Residue replacements in a minibinder against SoxY

The target is the thiosulfate oxidation carrier protein SoxY from Neomegalonema, or possibly one domain of it.

Target sequence: MLRTSSPPTDRLGGGRATRREALGGALALGALAAFGGGGAQAEETPRIGPATAEALAARGWSEAAFDPRLSLTLPEVVENGANAPVDLAMSDLPEGVFVKRLGLYAEANFTPEIAVYRFGPATGAPMRISARARLAESQTVLAVAELSDGSLLAADFPVKVAIGGCAG

Starting binder sequence: MEKFEFDITVKDSKGTKKSFKMEMEINVEDFGLSPTKVYFNVDGSKKELTFTFKKKGDKITVKPKFIDLD

Computed backbone of the complex, before any changes:
Amino acid sequence: MLRTSSPPTDRLGGGRATRREALGGALALGALAAFGGGGAQAEETPRIGPATAEALAARGWSEAAFDPRLSLTLPEVVENGANAPVDLAMSDLPEGVFVKRLGLYAEANFTPEIAVYRFGPATGAPMRISARARLAESQTVLAVAELSDGSLLAADFPVKVAIGGCAG
Amino acid sequence: MEKFEFDITVKDSKGTKKSFKMEMEINVEDFGLSPTKVYFNVDGSKKELTFTFKKKGDKITVKPKFIDLD
């Protein structure tokens, strides 16, 4: 589940934001544990603002949950936000399962949805992309992957940006 | 968002054609125009598909290039 503007307490980190929570965010089948049974806000879902939430909902990706099989990596500090390197990878997929679509989001950009990719079986298993993005300012970049089996996975990466990227 | 569609055909080691699709929708204002690289395997051999973007006025064109990594 992706969160709208009412944040839980986020305070765990590493190279990723302080927003890690203890509760696993995977959907529970056959019960409402993924939505209503998961307690107050200790979910392993991305924290996003309303513009990003709307973009994800338009793709059918509102239920995406953090999953370490999806890897999103940028430099922790990007000197020039106009051309930030982005590395995306997917691991440990079941045989016959591939990444069907993948979206890249920058919450602090004027339009958070940067790119959406669509793959076939050959390019989505393994899926790995090296790309560039313009980041307007320091922010958390989000990736969401839709797998061919219907699963929705998320990863994020907090990036400090020394010189903000200009559109155009 | 601008949308780009690709039909990509490669031959495996037996000469059999394998085809796949790839699409990109990009926000041209916030997408870096440096090459985008997509990696995949055919018959255990690593391959790279590089998309090179070129801006002419407000139009972006994309040129795919296929590279064997093995």

The structures and effects described here are predictions from a structural model, plausible but never checked by measurement.

1. If E29->K is tested, it should come out level with the starting design, our running best. Binder E29 sits in a loop and only grazes target R134, A167 and G168, while lysine finds no lasting contact. Reversing the charge probably matters little with so slight a foothold, and E29 stays.

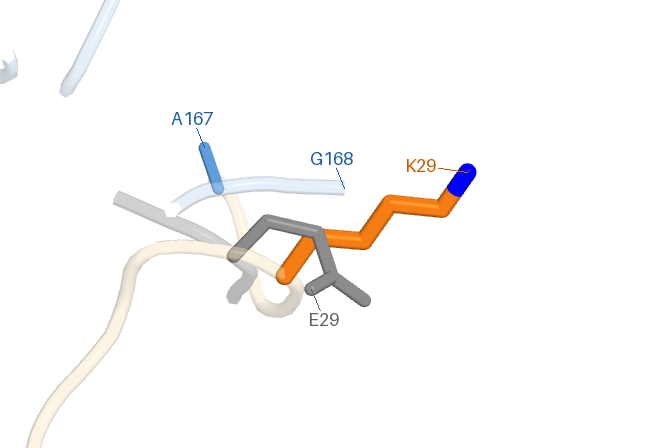
E29->K near target A167 and G168, with the old side chain in gray, the new one in orange and target residues in blue. These views use one predicted model apiece and draw its polar contacts as dashes; the description keeps to bonds found in a majority of the models.

2. With D30->S, the binder's predicted hold on the target is tighter. In the same loop, aspartate rests against target N109 and pairs its backbone with that of R134. Serine keeps the hydrogen bond and gives up the N109 contact. A small, neutral side chain may be easier to accommodate near the target's acidic E113, though no new contact accounts for the gain. This variant becomes the running best.

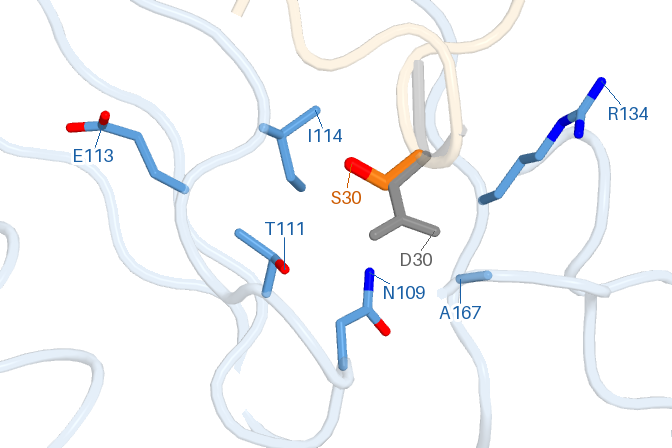
D30->S with target N109, T111, E113, I114, R134 and A167.

3. The N41->E variant is predicted to bring no gain and no loss. Asparagine, on the binder's third strand, just brushes target A122 and P126, and glutamate makes no stable contact. Little interface is at stake, and the replacement is not carried forward.

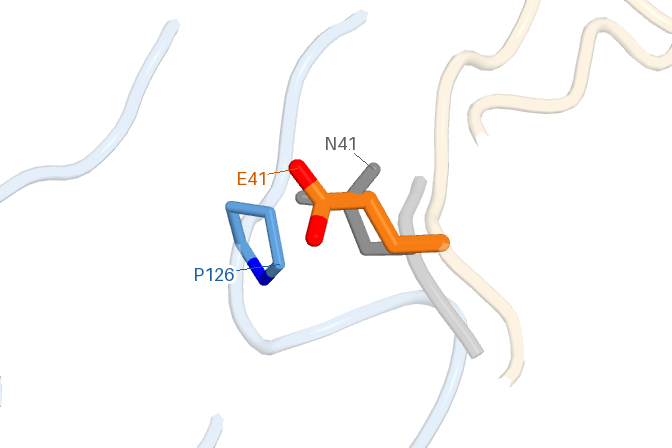
N41->E beside target P126.

4. On this prediction, G32->P would make binding stronger. The binder's loop glycine offers a backbone hydrogen bond to target R132. Proline loses that bond but lays its ring against N83, R132, A133 and R134. The added surface, perhaps helped by a stiffer loop, seems to more than repay the loss. The running best now carries D30->S/G32->P.

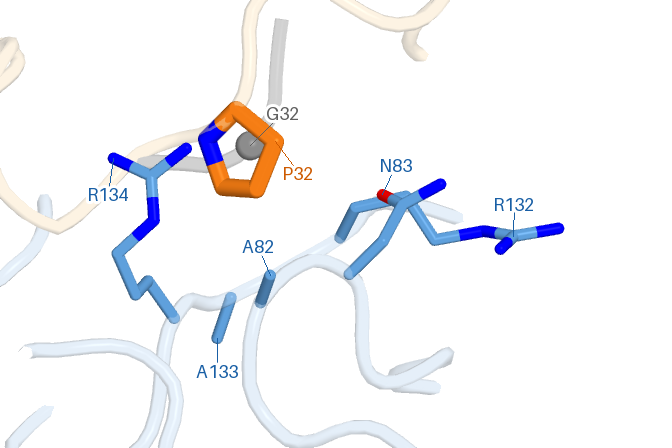
G32->P among target A82, N83, R132, A133 and R134.

5. As far as predicted binding goes, E29->Y is neutral. In the current loop, binder E29 has a backbone hydrogen bond with target R134. Tyrosine preserves it and also leans on G168, but a glycine at the very end of the chain presumably offers an aromatic ring little to grip. We keep E29.

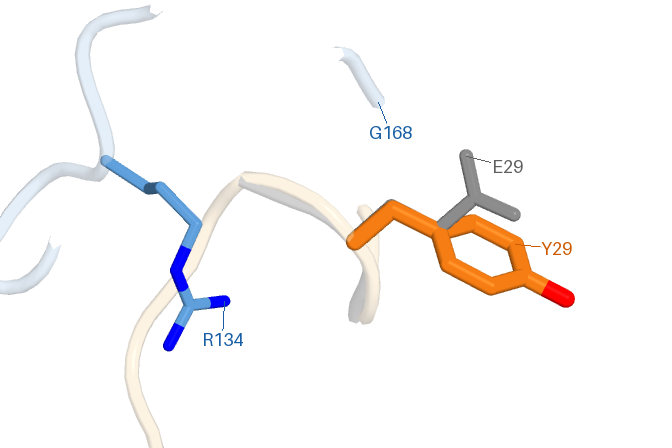
E29->Y with target R134 and G168.

6. Set against the running best, E29->L is computed to be equivalent. Like tyrosine, leucine retains the backbone bond with target R134 and reaches G168. Aliphatic surface appears no more useful here than aromatic surface, so the glutamate remains.

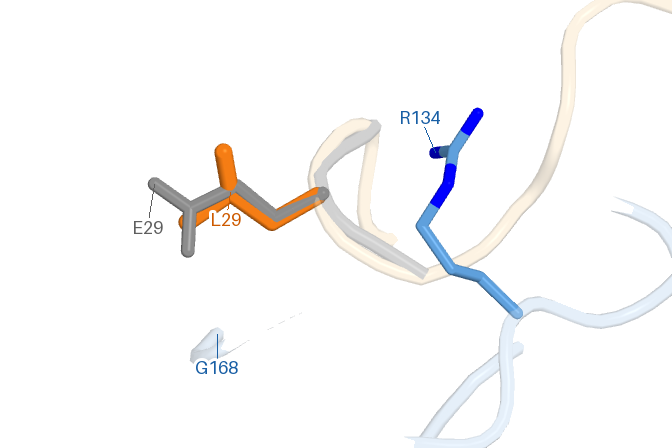
E29->L with target R134 and G168.

7. K21->E should finish even with the running best. Lysine, on the binder's second strand, has a backbone hydrogen bond to target G120. Glutamate only skims F119, G120 and T123, and binder N41 loses its contact with P126. These contacts are apparently dispensable, but nothing is gained and K21 stays.

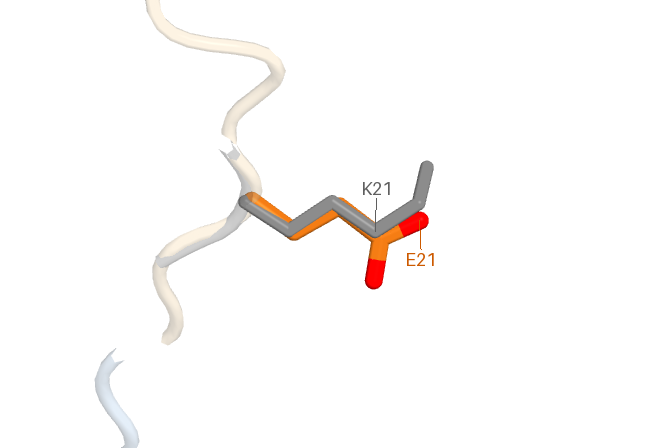
K21->E, with no target residue close enough to be drawn.

8. After K37->E, the modelled grip is neither tighter nor looser. This position on the binder's third strand pairs with target S130 backbone to backbone, before and after. A main-chain bond can survive a charge reversal, which likely explains the indifference. The lysine is retained.

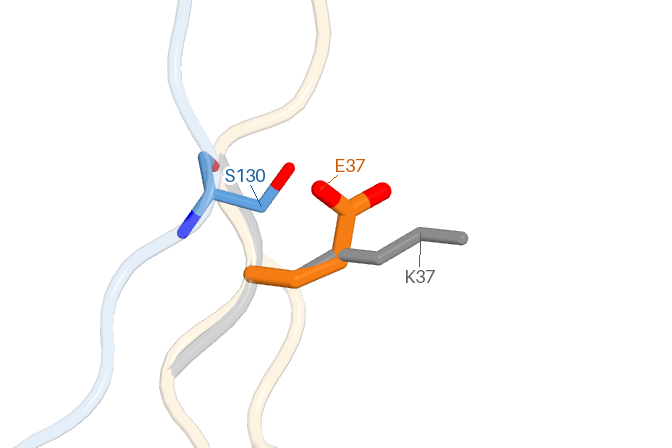
K37->E opposite target S130.

9. The E25->N variant neither gains nor loses in predicted binding. Glutamate, on the binder's second strand, forms a salt bridge with target R59 and a backbone hydrogen bond with V116. Asparagine keeps only the latter. The salt bridge looks important but seems to contribute little, as is common for ion pairs that compete with water. E25 stays.

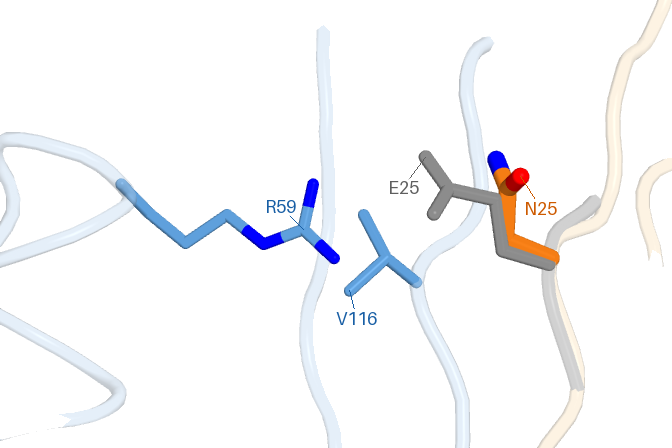
E25->N with target R59 and V116.

10. N41->E, now made with P32 in place, is predicted to strengthen binding. Binder N41 lies against target P126, whereas glutamate again has no persistent contact, so the contacts do not explain the improvement. The same replacement was neutral in variant 3, so the benefit may depend on the background or reflect variation between predictions. The running best becomes D30->S/G32->P/N41->E.

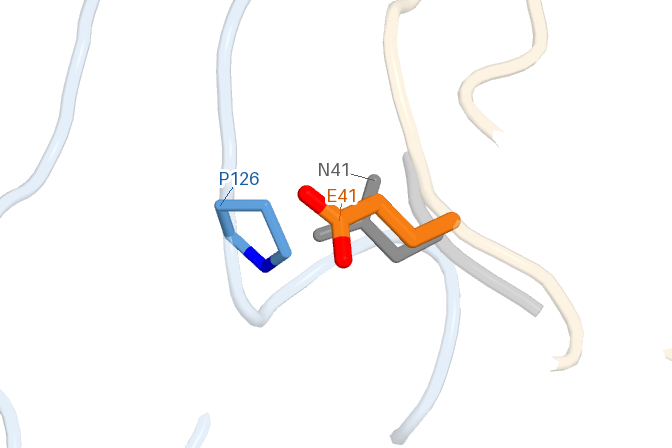
N41->E beside target P126.

11. For predicted binding, M24->N is severely detrimental, and it is rejected. Methionine, on the binder's second strand, lies against the ring of target Y117, and asparagine still touches it. The likely difference is chemical: a long, flexible, nonpolar side chain molds itself to an aromatic face, while a short amide sheds water there with little in return. Asparagine also favors strands less, which could unsettle the neighboring backbone pairing.

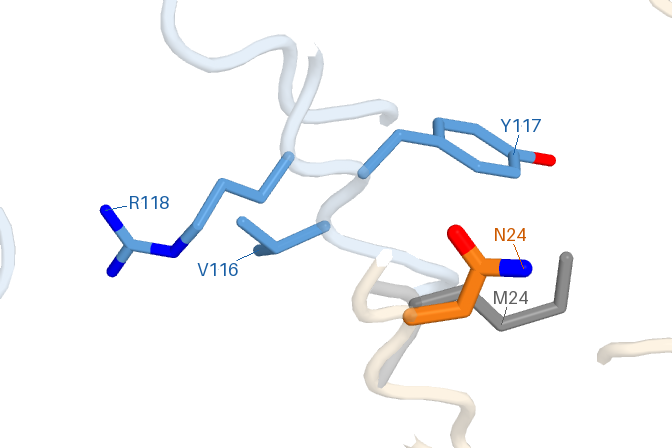
M24->N against target V116, Y117 and R118.

12. Compared with the running best, K37->R is predicted to bind equally well. The binder's backbone bond to target S130 persists and arginine adds no contact. With lysine, glutamate and arginine all performing alike, the main chain seems to do the work here. K37 stays.

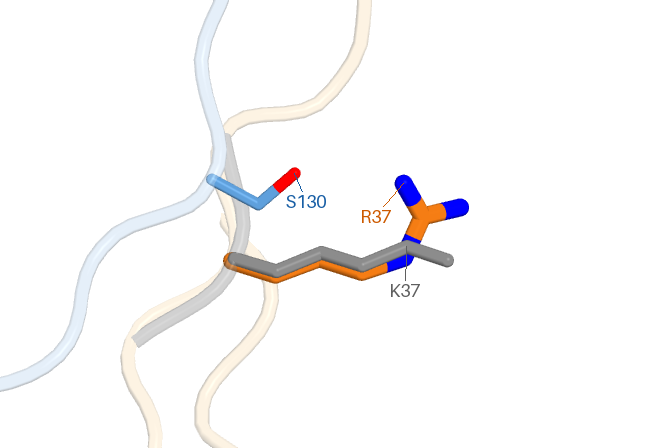
K37->R opposite target S130.

13. We would expect K46->R to tie with the running best. The position is on the binder's fourth strand, where neither side chain engages the target consistently. Exchanging one positive charge for another away from the interface gives little reason for a change, and it is not kept.

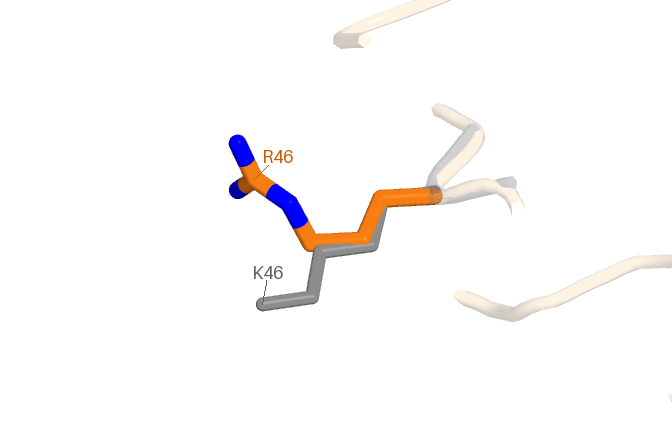
K46->R, with no target residue near enough to appear.

14. Making E29->K in the current binder leaves its predicted hold unchanged. Glutamate's backbone hydrogen bond with target R134 disappears, and lysine settles against G168 instead. The result matches variant 1 and suggests that even this backbone bond is expendable. E29 remains.

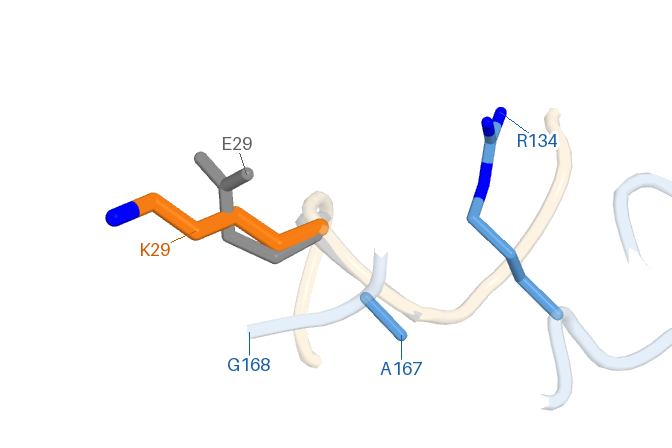
E29->K with target R134, A167 and G168.

15. The S34->K variant is computed to be no better and no worse. The binder's loop serine hydrogen-bonds to target N83 and touches R132. Lysine drops the hydrogen bond but rests against both residues, so its long aliphatic stem may make up the difference. The serine stays.

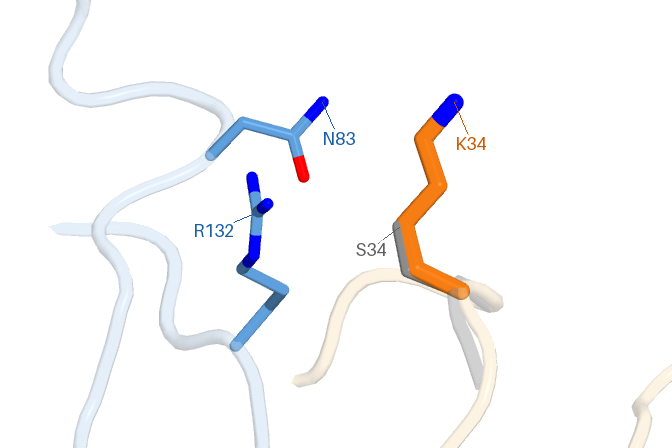
S34->K with target N83 and R132.

16. By this prediction, M22->F would make no difference to binding. Methionine, on the binder's second strand, contacts target F119 and T123. Phenylalanine keeps F119 and trades T123 for Y117, while binder E29 picks up G168. Both side chains are large and nonpolar, so they probably cover this aromatic patch about equally well. M22 is retained.

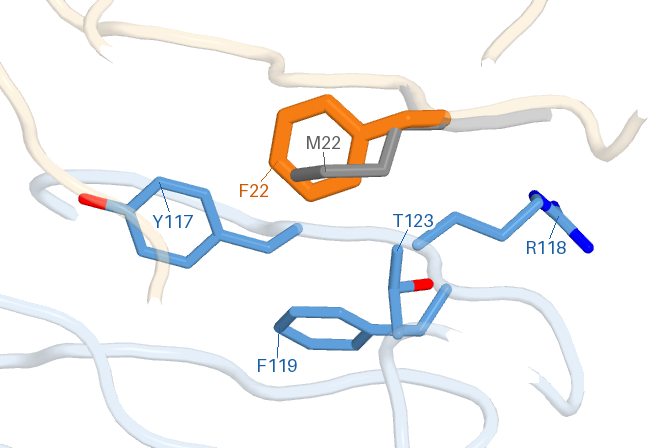
M22->F with target Y117, R118, F119 and T123.

17. E29->L is again neutral for predicted binding, and is left out. The backbone bond with target R134 holds, and this time leucine makes no G168 contact. Acidic, basic, aromatic and aliphatic residues have now performed alike at binder position 29, suggesting that the target scarcely senses its side chain.

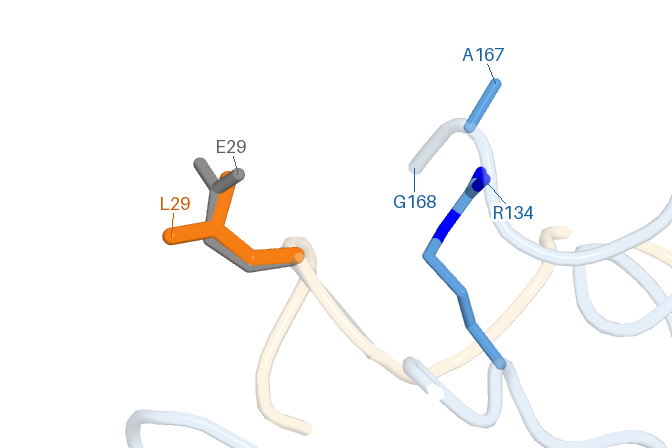
E29->L with target R134, A167 and G168.

18. Relative to the running best, P35->Q is predicted to bind worse. The binder's loop proline hardly reaches target S130, and glutamine only grazes S130 and A131. The losses appear elsewhere: binder S34 gives up its hydrogen bond to N83, and binder M22 its contact with T123. Since that hydrogen bond was lost without penalty in variant 15, I suspect a broader role for proline in shaping the loop that leads into the third strand. P35 stays.

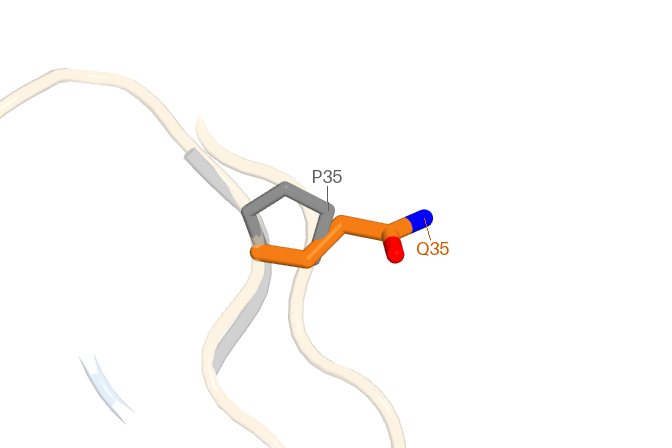
P35->Q, with no target residue close enough to be shown.

19. If tested, N27->I should fall behind the running best. Asparagine, on the binder's second strand, lies against target I114 and pairs with its backbone. Isoleucine keeps both interactions and adds T111, and binder S30 gains a hydrogen bond to N109. However, binder M1 loses target A115 and binder M22 loses T123. The branched side chain may shift how the binder sits, so that local gains come at a cost farther away. N27 is kept.

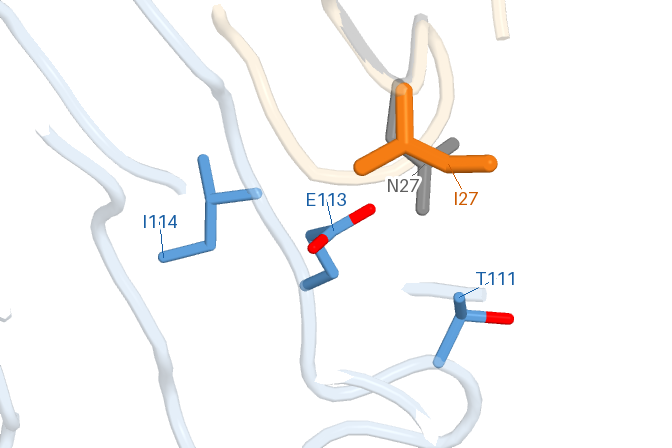
N27->I with target T111, E113 and I114.

The best design overall carries D30->S/G32->P/N41->E. It is predicted to bind far better than the starting design, with a confidently modelled interface.

Final binder sequence: MEKFEFDITVKDSKGTKKSFKMEMEINVESFPLSPTKVYFEVDGSKKELTFTFKKKGDKITVKPKFIDLD

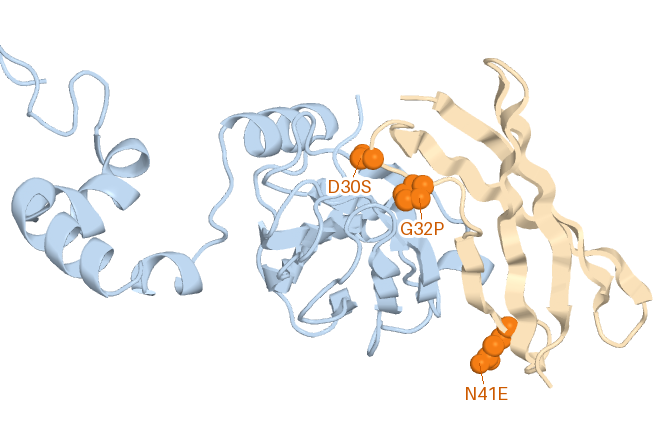
The final complex, with the target in pale blue, the binder in pale orange and the side chains that differ from the start as orange spheres.

The predictions favor a binder that pairs its strands with two target strands. Binder E23, E25 and N27 make backbone bonds to target R118, V116 and I114, while binder K37 and Y39 pair with S130 and R128. The side chains at 25 and 37 tolerate the polar replacements tried, whereas 27 does better with asparagine than with isoleucine.

Nonpolar side chains cover the surface alongside this pairing. Binder M24 on target Y117 is the most sensitive position tested, and either methionine or phenylalanine at 22 suits target F119. Binder M1, F20, F31 and F40 add contacts around target A115, A122 and T123, although none was varied.

In the binder's connecting loop, the predictions favor a small, neutral serine at 30, a proline at 32 against target N83 and R132 to R134, and the existing proline at 35. Glutamate at 41 is favored with less certainty and no visible contact to explain it. The things to avoid are a short polar residue at 24, isoleucine at 27 and glutamine in place of P35. Little is predicted to come from changing the charge at 21, 29 or 37, or from reaching for the target's terminal G168.